A nanobody against ribosomal protein uL23

How does a binder hold on to a surface where oily and charged groups lie side by side? That was the problem posed by this site on uL23, a protein of the large ribosomal subunit. Phenylalanines and isoleucines, which favor burial, sat among arginines, acidic side chains and backbone groups, which need new partners when they give up water.

The target sequence was: MENRDIIKRPVITERSSEQMAQDKYTFDVDTRANKTQIKIAIEDIFNVKVDKVNVMNYKAKKKRVGRYNGYTNKRRKAIVTLKEGSIDFFN

The binder, a nanobody, started as: ELQLVESGGGLVQAGGSLTVSCAASGRTISNYILGWSRQAPGKERELVAVINEGGYTYYADTVKGRFTISRDNAKNTLYLQMNSLKPEDTAMYYCAAIGLDEPFFGYWGQGTQVTVSG

Predicted structure:
Amino acid sequence: MENRDIIKRPVITERSSEQMAQDKYTFDVDTRANKTQIKIAIEDIFNVKVDKVNVMNYKAKKKRVGRYNGYTNKRRKAIVTLKEGSIDFFN
Amino acid sequence: ELQLVESGGGLVQAGGSLTVSCAASGRTISNYILGWSRQAPGKERELVAVINEGGYTYYADTVKGRFTISRDNAKNTLYLQMNSLKPEDTAMYYCAAIGLDEPFFGYWGQGTQVTVSG
């Protein structure tokens, strides 16, 4: 699994933006990725040093489209705390 | 495939204002995180501003209160309004986009030069 397969996209919200002042960056990540894989991927992609990774899993939610019932996809987020460097999400 | 083209750069006096635009084609931008980065000569590229798919905005400390990012999904266009410009804002400004269902490090434009003279 390559690094960009692990780190899907940044999460930009009011809360995640407030956390950036504390060197914390939030990403959607692969649902199978562990903290070590996420740390290595972030350090590689952005040339930074990671202090810690916290992960959160989000349940599939029931969803209705017309007469069809289904579920949203499971999601996994990571909050990455840096000890060195900063992140440009588009780089 | 999404294509991005920046425009509106130029020479402006310190204290002045300028709007740069980013026209998108090939796909609609509605489900994209959009942003601006800039690169000054001899410096690393830096994040300037971000606007998420729902319209929430984030700004680098160096531009807070002076720059405003906005999106017009109907026109498929991203904007950066720059006020109270300083010589240190001189840089190539790049528009960028990342979609949820696409590879990370999504799409970039070619850049538009902004030069601020004292």

Residues are numbered sequentially along each chain, without an antibody numbering scheme. The structures were computed, so every effect on binding drawn from them is a prediction rather than a measurement. Each candidate was made by editing the running best, initially the starting nanobody, and was compared with it.

The first candidate had serine in place of Asn52 in CDR2 and glycine in place of Asp101 in CDR3. The asparagine had hydrogen-bonded to the backbone of target Ile12, while the aspartate had no steady partner. The candidate ranked worse. Serine only grazed Ile12, perhaps because it was too short to keep the bond.

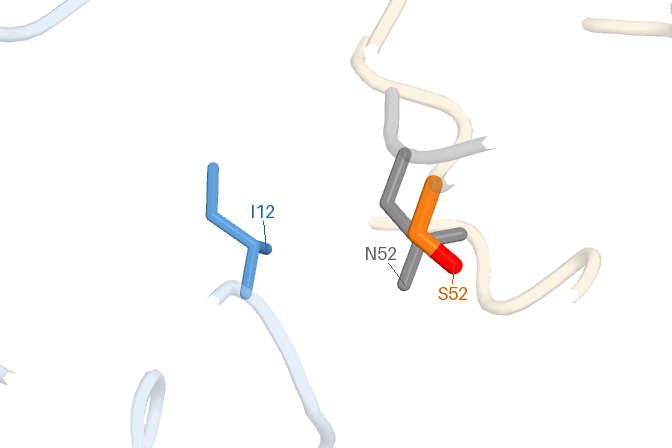
Serine in place of Asn52 near target Ile12, with the old side chain gray, the new one orange and the target's residues blue. Here and below, any dashes link polar atoms that lie close in one sampled model; the text goes by what most predictions agree on, which may be fewer bonds.

Next came proline in place of Gly99 and isoleucine in place of Phe104, both in CDR3. Gly99 had brushed target Arg9, and Phe104 had lain across the target's Ile7 through Pro10 and Phe46. Predicted affinity was lower. Proline made no lasting contact, and isoleucine reached only target Arg4 and Pro10, suggesting that a branched chain covered this patch less well than a ring.

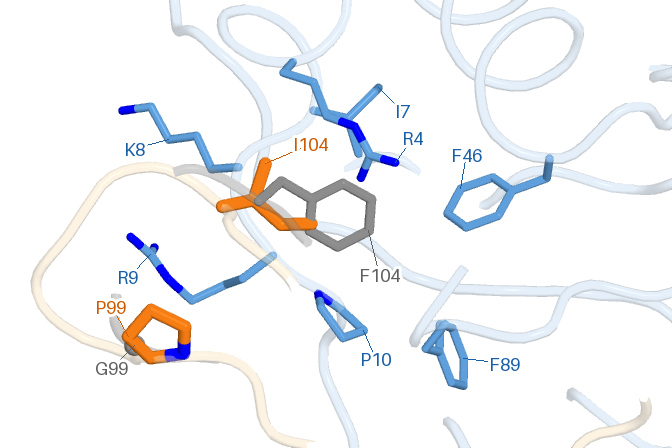
Isoleucine in place of Phe104 and proline in place of Gly99, with target Arg4, Ile7 through Pro10 and Phe46.

Leucine in place of Gly35, in CDR1, was paired with tryptophan in place of Tyr58, in CDR2. The glycine had just reached target Phe90, and the tyrosine had rested on target Ser17 and Met20. The modelled interaction got weaker. Tryptophan kept only Ser17. Leucine met Phe90 as the binder's Val50 and Ala96 lost it, so the added bulk may merely have displaced existing packing.

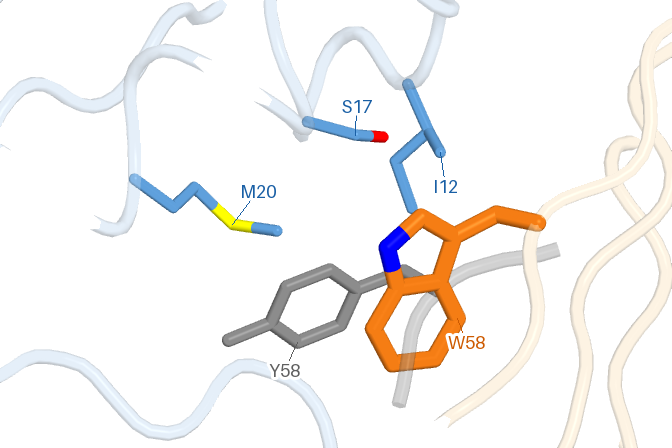
Tryptophan in place of Tyr58, with target Ile12, Ser17 and Met20.

Another candidate put leucine in place of Tyr58, the neighbor of target Ser17 and Met20, and glycine in place of the unengaged Asp101. Predicted affinity was about the same, and the edits were set aside. Leucine held Ser17 without Met20, while binder Tyr56 gained a hydrogen bond to Ser17, possibly an even trade.

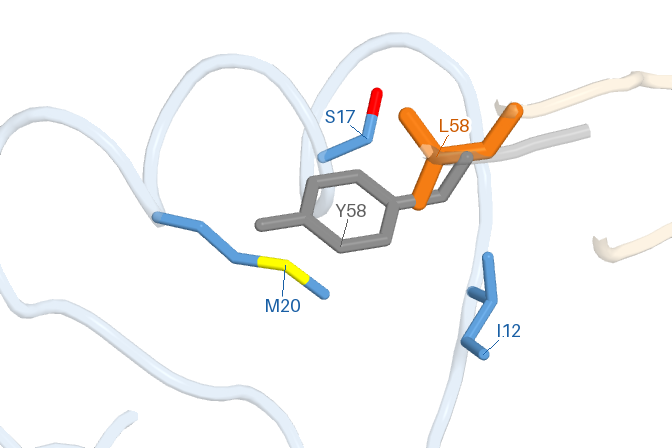
Leucine in place of Tyr58, with target Ile12, Ser17 and Met20.

Lysine in place of Tyr56 came with tryptophan in place of Leu100. The CDR2 tyrosine had covered target Ile12, Thr13, Glu14 and Ser17, and the CDR3 leucine had leaned on target Arg9. These edits were expected to hurt badly. The binder could not be placed reliably, leaving no contacts to explain why.

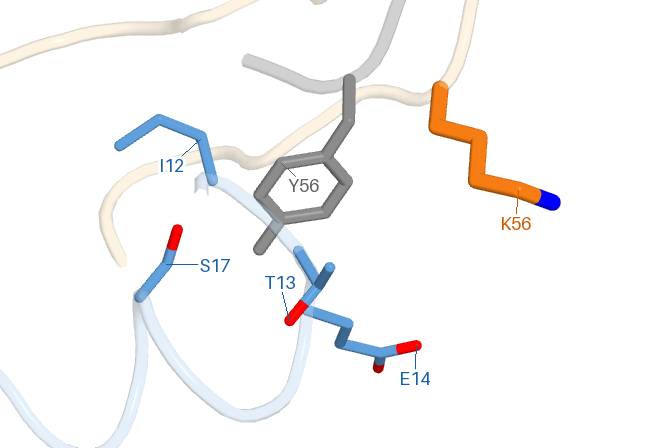
Lysine in place of Tyr56, with target Ile12, Thr13, Glu14 and Ser17.

Then came methionine in place of Gly35, at the edge of target Phe90, and tyrosine in place of Leu100, against target Arg9. The candidate ranked about level and was not kept. Tyrosine touched target Lys8 and Arg9 and hydrogen-bonded to target Asp28, while methionine reached Phe90. Losses may have cancelled these gains, since binder Val50, Tyr58 and Ala96 each gave up some packing.

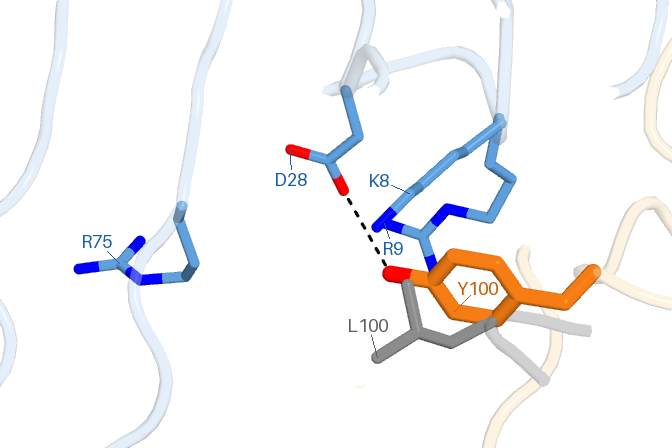
Tyrosine in place of Leu100, with target Lys8, Arg9 and Asp28.

Within CDR2, lysine went in place of Val50 and glutamine in place of Tyr58. Valine had sat against target Ile12 and Phe90, and tyrosine against target Ser17 and Met20. Predicted affinity was far lower. No trustworthy pose emerged, although putting a charge between hydrophobic residues would plausibly be costly.

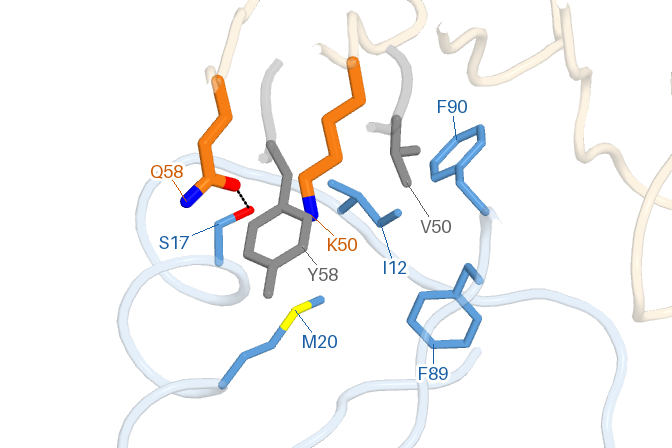
Lysine in place of Val50 and glutamine in place of Tyr58, with target Ile12, Ser17, Met20 and Phe90.

The following candidate carried tyrosine in place of Ile33, a CDR1 residue lying on target Arg9, and glutamine in place of Tyr56, which spanned target Ile12 to Glu14 and Ser17. The pair was predicted to destabilize the complex. Tyr33 contacted target Pro10 and Ile12 and hydrogen-bonded to the Pro10 backbone, but glutamine retained only target Thr13. That lost coverage may have outweighed the gain.

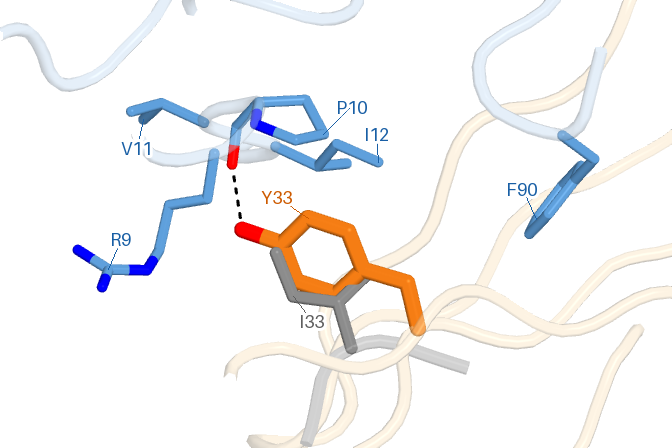
Tyrosine in place of Ile33, with target Arg9, Pro10 and Ile12.

Isoleucine in place of Gly35, beside target Phe90, accompanied valine in place of Phe104, the ring over target Ile7 through Pro10 and Phe46. This ranked worse. Isoleucine gained Phe90 while binder Ala96 lost it, and valine only skimmed target Arg4, Ile7 and Lys8. It was probably too small to stand in for the ring.

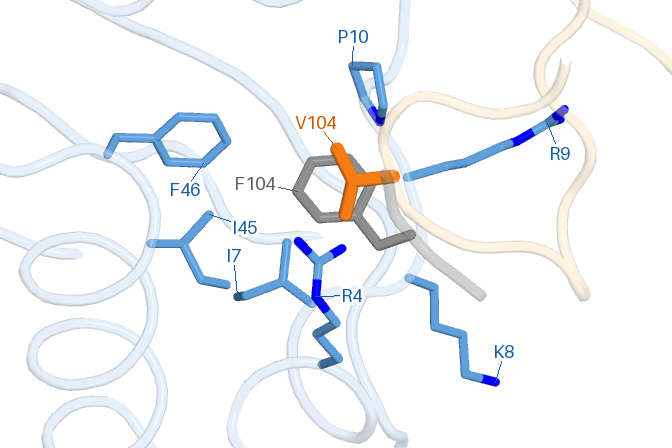
Valine in place of Phe104, with target Arg4, Ile7, Lys8 and Phe46.

In CDR3, glycine in place of Asp101 was combined with tyrosine in place of Pro103. The aspartate had lacked a partner, and the proline had scarcely reached target Arg4. Predicted affinity was higher, and this became the running best. Tyrosine hydrogen-bonded to the backbone of target Ile7 and settled against target Ile7, Ile45 and Phe46, while glycine grazed target Arg4 and Lys8. Binder Phe104 now lay on target Phe46, Asp88 and Phe89. A ring with a polar tip seemed suited to an oily patch edged by backbone, though glycine's flexibility may have contributed.

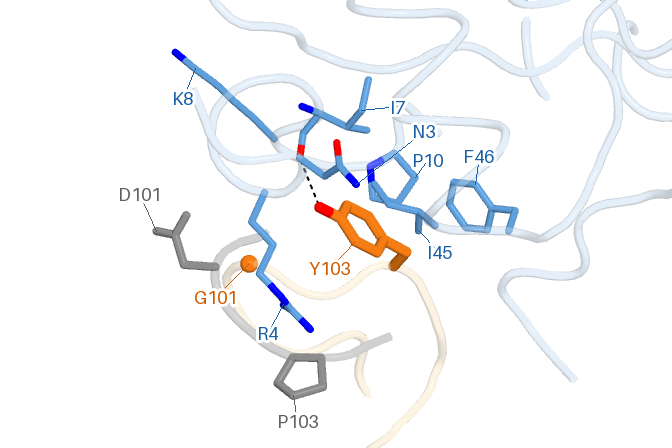
Tyrosine in place of Pro103 and glycine in place of Asp101 near target Ile7, Ile45 and Phe46, with the old binder laid onto the new pose.

On that background, isoleucine went in place of both Tyr103 and Phe105. Tyr103 had held the patch around target Ile7, while Phe105 had touched target Phe90 and shared a backbone hydrogen bond with target Phe89. The modelled interaction got much weaker. Ile103 met target Ile7, Lys8 and Phe46 without a hydrogen bond, and Ile105 had no steady contact. Hydrophobicity alone was apparently insufficient at one or both positions.

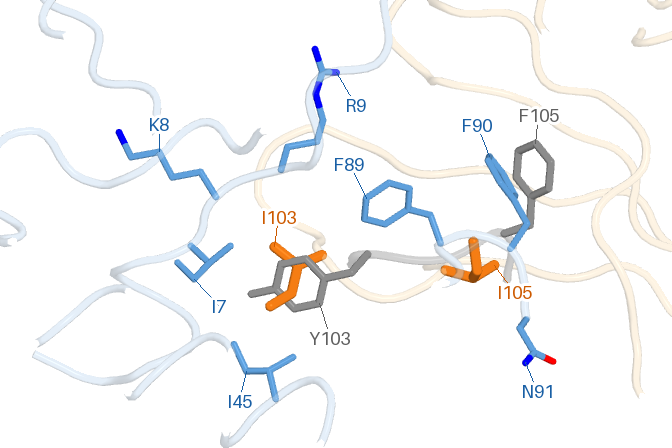
Isoleucine in place of Tyr103 and Phe105, with target Ile7, Lys8, Phe89 and Phe90.

Arginine in place of Asn31 was tried with histidine in place of Tyr56. The backbone of Asn31, in CDR1, had hydrogen-bonded to target Arg9, and Tyr56 had lain along target Ile12 to Glu14. The edits were expected to hurt. Arginine hardly reached Arg9, whereas histidine added hydrogen bonds to the target's Ser17 and its Thr13 and Glu14 backbone. But the pose shifted and binder Tyr103 lost target Ile7 and Phe46, which may have cost more than those bonds repaid.

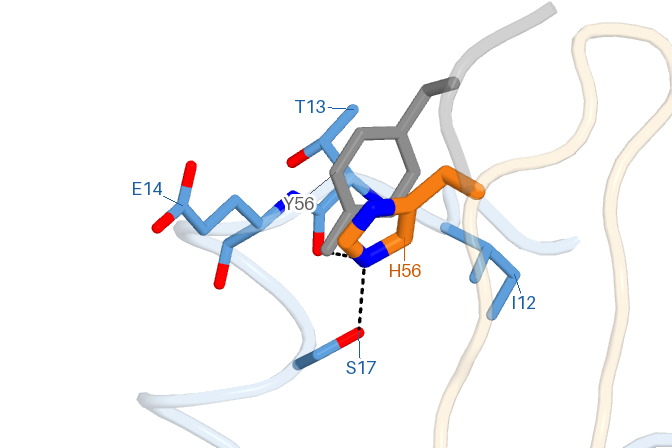
Histidine in place of Tyr56, with target Ile12, Thr13, Glu14 and Ser17.

The next CDR3 candidate had valine in place of Ile98, which pressed on target Phe90, and tyrosine in place of Gly101, which grazed target Arg4 and Lys8. It ranked far worse. Valine touched target Pro10 and Phe90, but the new tyrosine found no stable partner. The binder moved, and its Tyr103 left target Ile7 and Ile45, suggesting that one or both edits had disturbed the loop's seating.

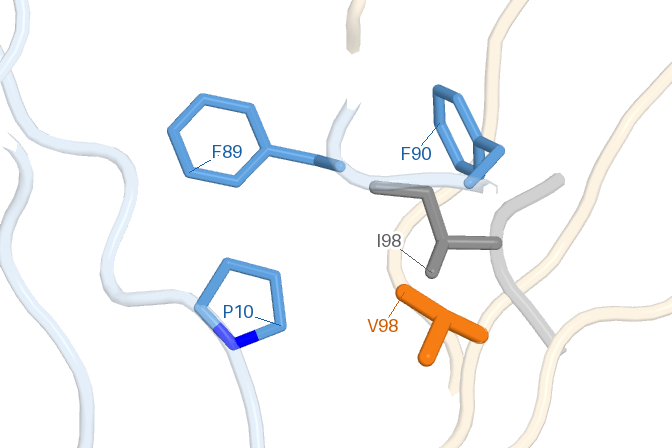
Valine in place of Ile98, with target Pro10, Phe89 and Phe90.

Leucine in place of Tyr32 came with phenylalanine in place of Tyr103. Tyr32, in CDR1, had made no steady contact, while Tyr103 had engaged target Ile7, Ile45 and Phe46. Predicted affinity fell sharply. In a shifted pose, phenylalanine merely brushed target Arg4, and binder Phe105 lost target Phe89 and Phe90. The missing hydroxyl was a plausible cause, although the leucine could not be excluded.

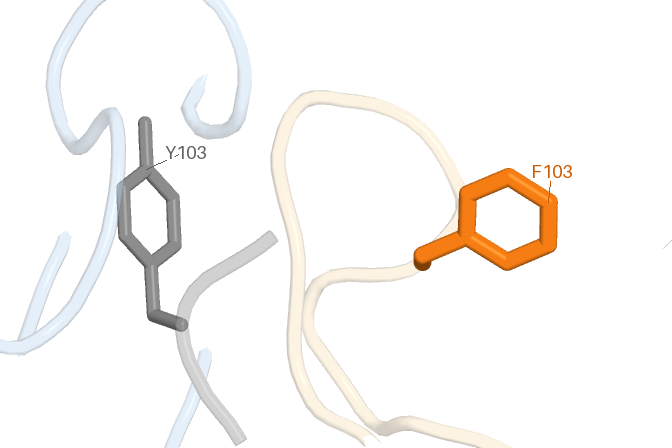
Phenylalanine in place of Tyr103, with the old binder laid onto the new pose.

Glutamate then went in place of Tyr56, which lined target Ile12 to Glu14, and leucine in place of Phe104, which met target Phe46, Asp88 and Phe89. This was predicted to destabilize the complex greatly. Glutamate kept only target Thr13. Leucine found extensive packing and a backbone hydrogen bond with target Lys8, but the pose changed, and binder Tyr103 lost its hydrogen bond along with target Ile45 and Phe46. Leucine's gains seemed to come at its neighbor's expense.

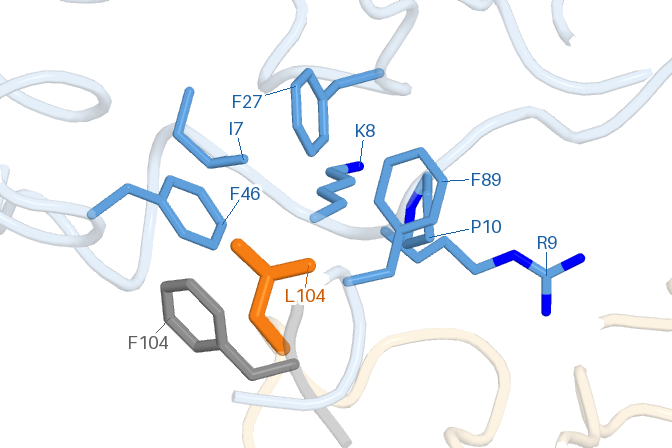
Leucine in place of Phe104 near target Ile7, Lys8 and Phe46, with the old binder laid onto the new pose.

Leucine in place of Tyr58 returned, now with asparagine in place of Gly106 in CDR3. The tyrosine had rested on target Ser17, and the glycine had no regular partner. The modelled interaction got stronger, and both edits were carried forward. Leucine still touched Ser17 and asparagine remained unengaged, so the contacts did not explain the gain.

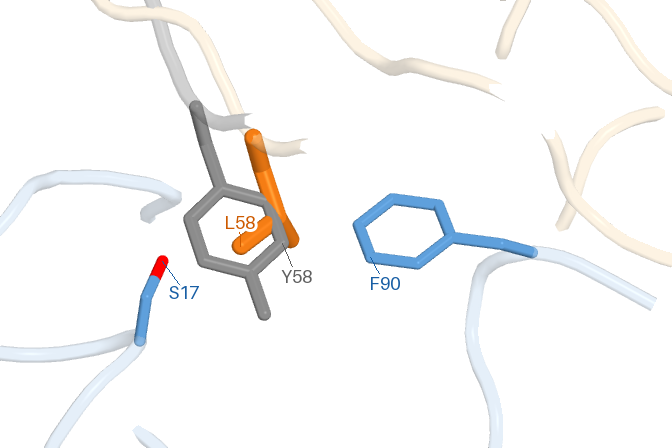
Leucine in place of Tyr58, with target Ser17 and Phe90.

Serine in place of Asn52 was then paired with proline in place of Leu100. Asn52 had hydrogen-bonded to the backbone of target Ile12, and Leu100 had lightly touched target Arg9. The pair was expected to help, giving a new running best. Both new residues made only glancing contact, but binder Ile33 and Tyr103 gained packing on Arg9, while binder Glu102 and Tyr103 released target Arg4. Proline may have stiffened CDR3 in a useful shape. Serine had appeared in an earlier loser, and its own effect remained unresolved.

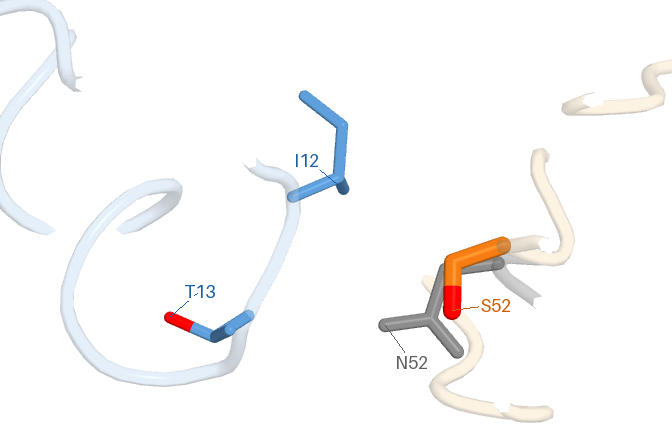
Serine in place of Asn52, with target Ile12 and Thr13.

Glutamine in place of Tyr32, which now brushed target Arg9, came with isoleucine in place of Leu58, which lay on target Ser17. Predicted affinity was lower. Glutamine had no steady contact, and isoleucine met target Phe90 instead. Binder Ile33 and Tyr103 lost Arg9, perhaps outweighing the return of the hydrogen bond to target Ile12 and a salt bridge to target Arg4.

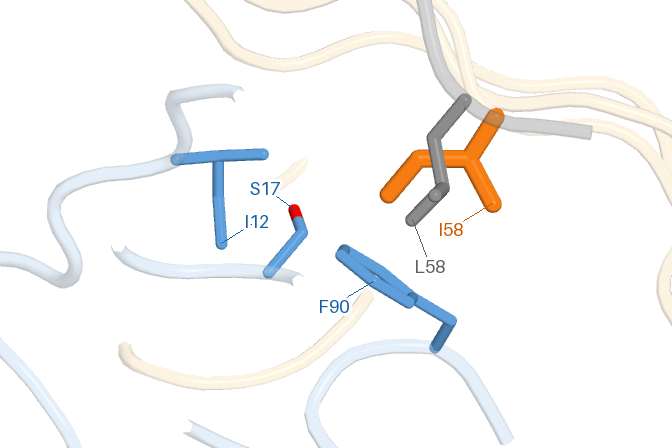
Isoleucine in place of Leu58, with target Ile12, Ser17 and Phe90.

Phenylalanine in place of Tyr56 was combined with lysine in place of Tyr103. Tyr56 had touched target Thr13, and Tyr103 had covered target Ile7, Arg9, Ile45 and Phe46 while bonding to the Ile7 backbone. The candidate ranked far worse. Phenylalanine spread over target Thr13, Glu14 and Ser17. Lysine bonded to the backbone of target Arg4 but lacked Arg9 and Phe46, and binder Ile98 lost target Phe90. A flexible, charged chain probably could not reproduce the tyrosine's fit.

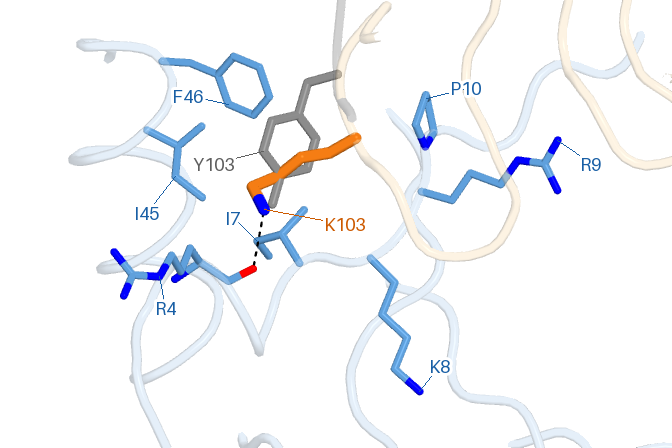
Lysine in place of Tyr103, with target Arg4, Ile7, Arg9, Ile45 and Phe46.

The best design overall therefore carried Ser52, Leu58, Pro100, Gly101, Tyr103 and Asn106. It ranked far better than the start, and its interface was predicted with confidence.

Its sequence was: ELQLVESGGGLVQAGGSLTVSCAASGRTISNYILGWSRQAPGKERELVAVISEGGYTLYADTVKGRFTISRDNAKNTLYLQMNSLKPEDTAMYYCAAIGPGEYFFNYWGQGTQVTVSG

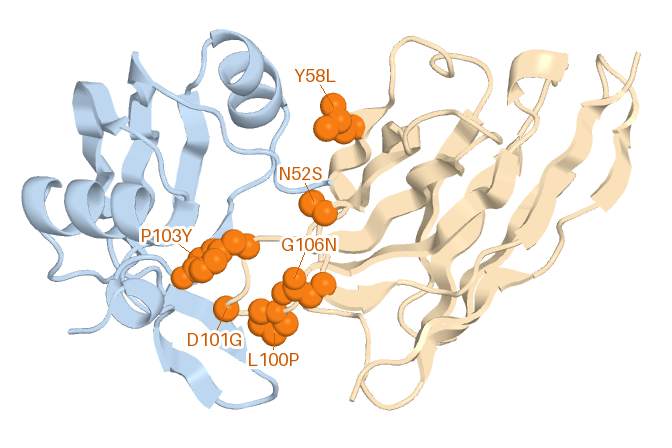
The whole final complex, with the target pale blue, the binder pale orange and the side chains that differ from the start as orange spheres.

So what did this target want? Above all, the predictions favored an aromatic run in the binder's CDR3. Tyr103 combined a hydrogen bond to the target's Ile7 backbone with packing around its Ile45 and Phe46. Phe104 covered target Phe46, Asp88 and Phe89, and Phe105 paired with the backbone of target Phe89. Target Phe90 was surrounded by the binder's hydrophobic Leu47, Val50, Ile98 and Phe105, while target Arg9 was held by the binder's Asn31 backbone, Ile33 and a salt bridge from Glu53. Elsewhere on the binder, the favored combination had tyrosine at 56, leucine at 58, and proline and glycine leading toward the aromatic run.

The predictions disfavored candidates that replaced binder Tyr56 or any of those CDR3 aromatics, or put a charge at position 50, and extra bulk at position 35 brought no gain. Because edits came in pairs, these preferences remained inferences. New contacts were not expected to help when they came with an unseated Tyr103.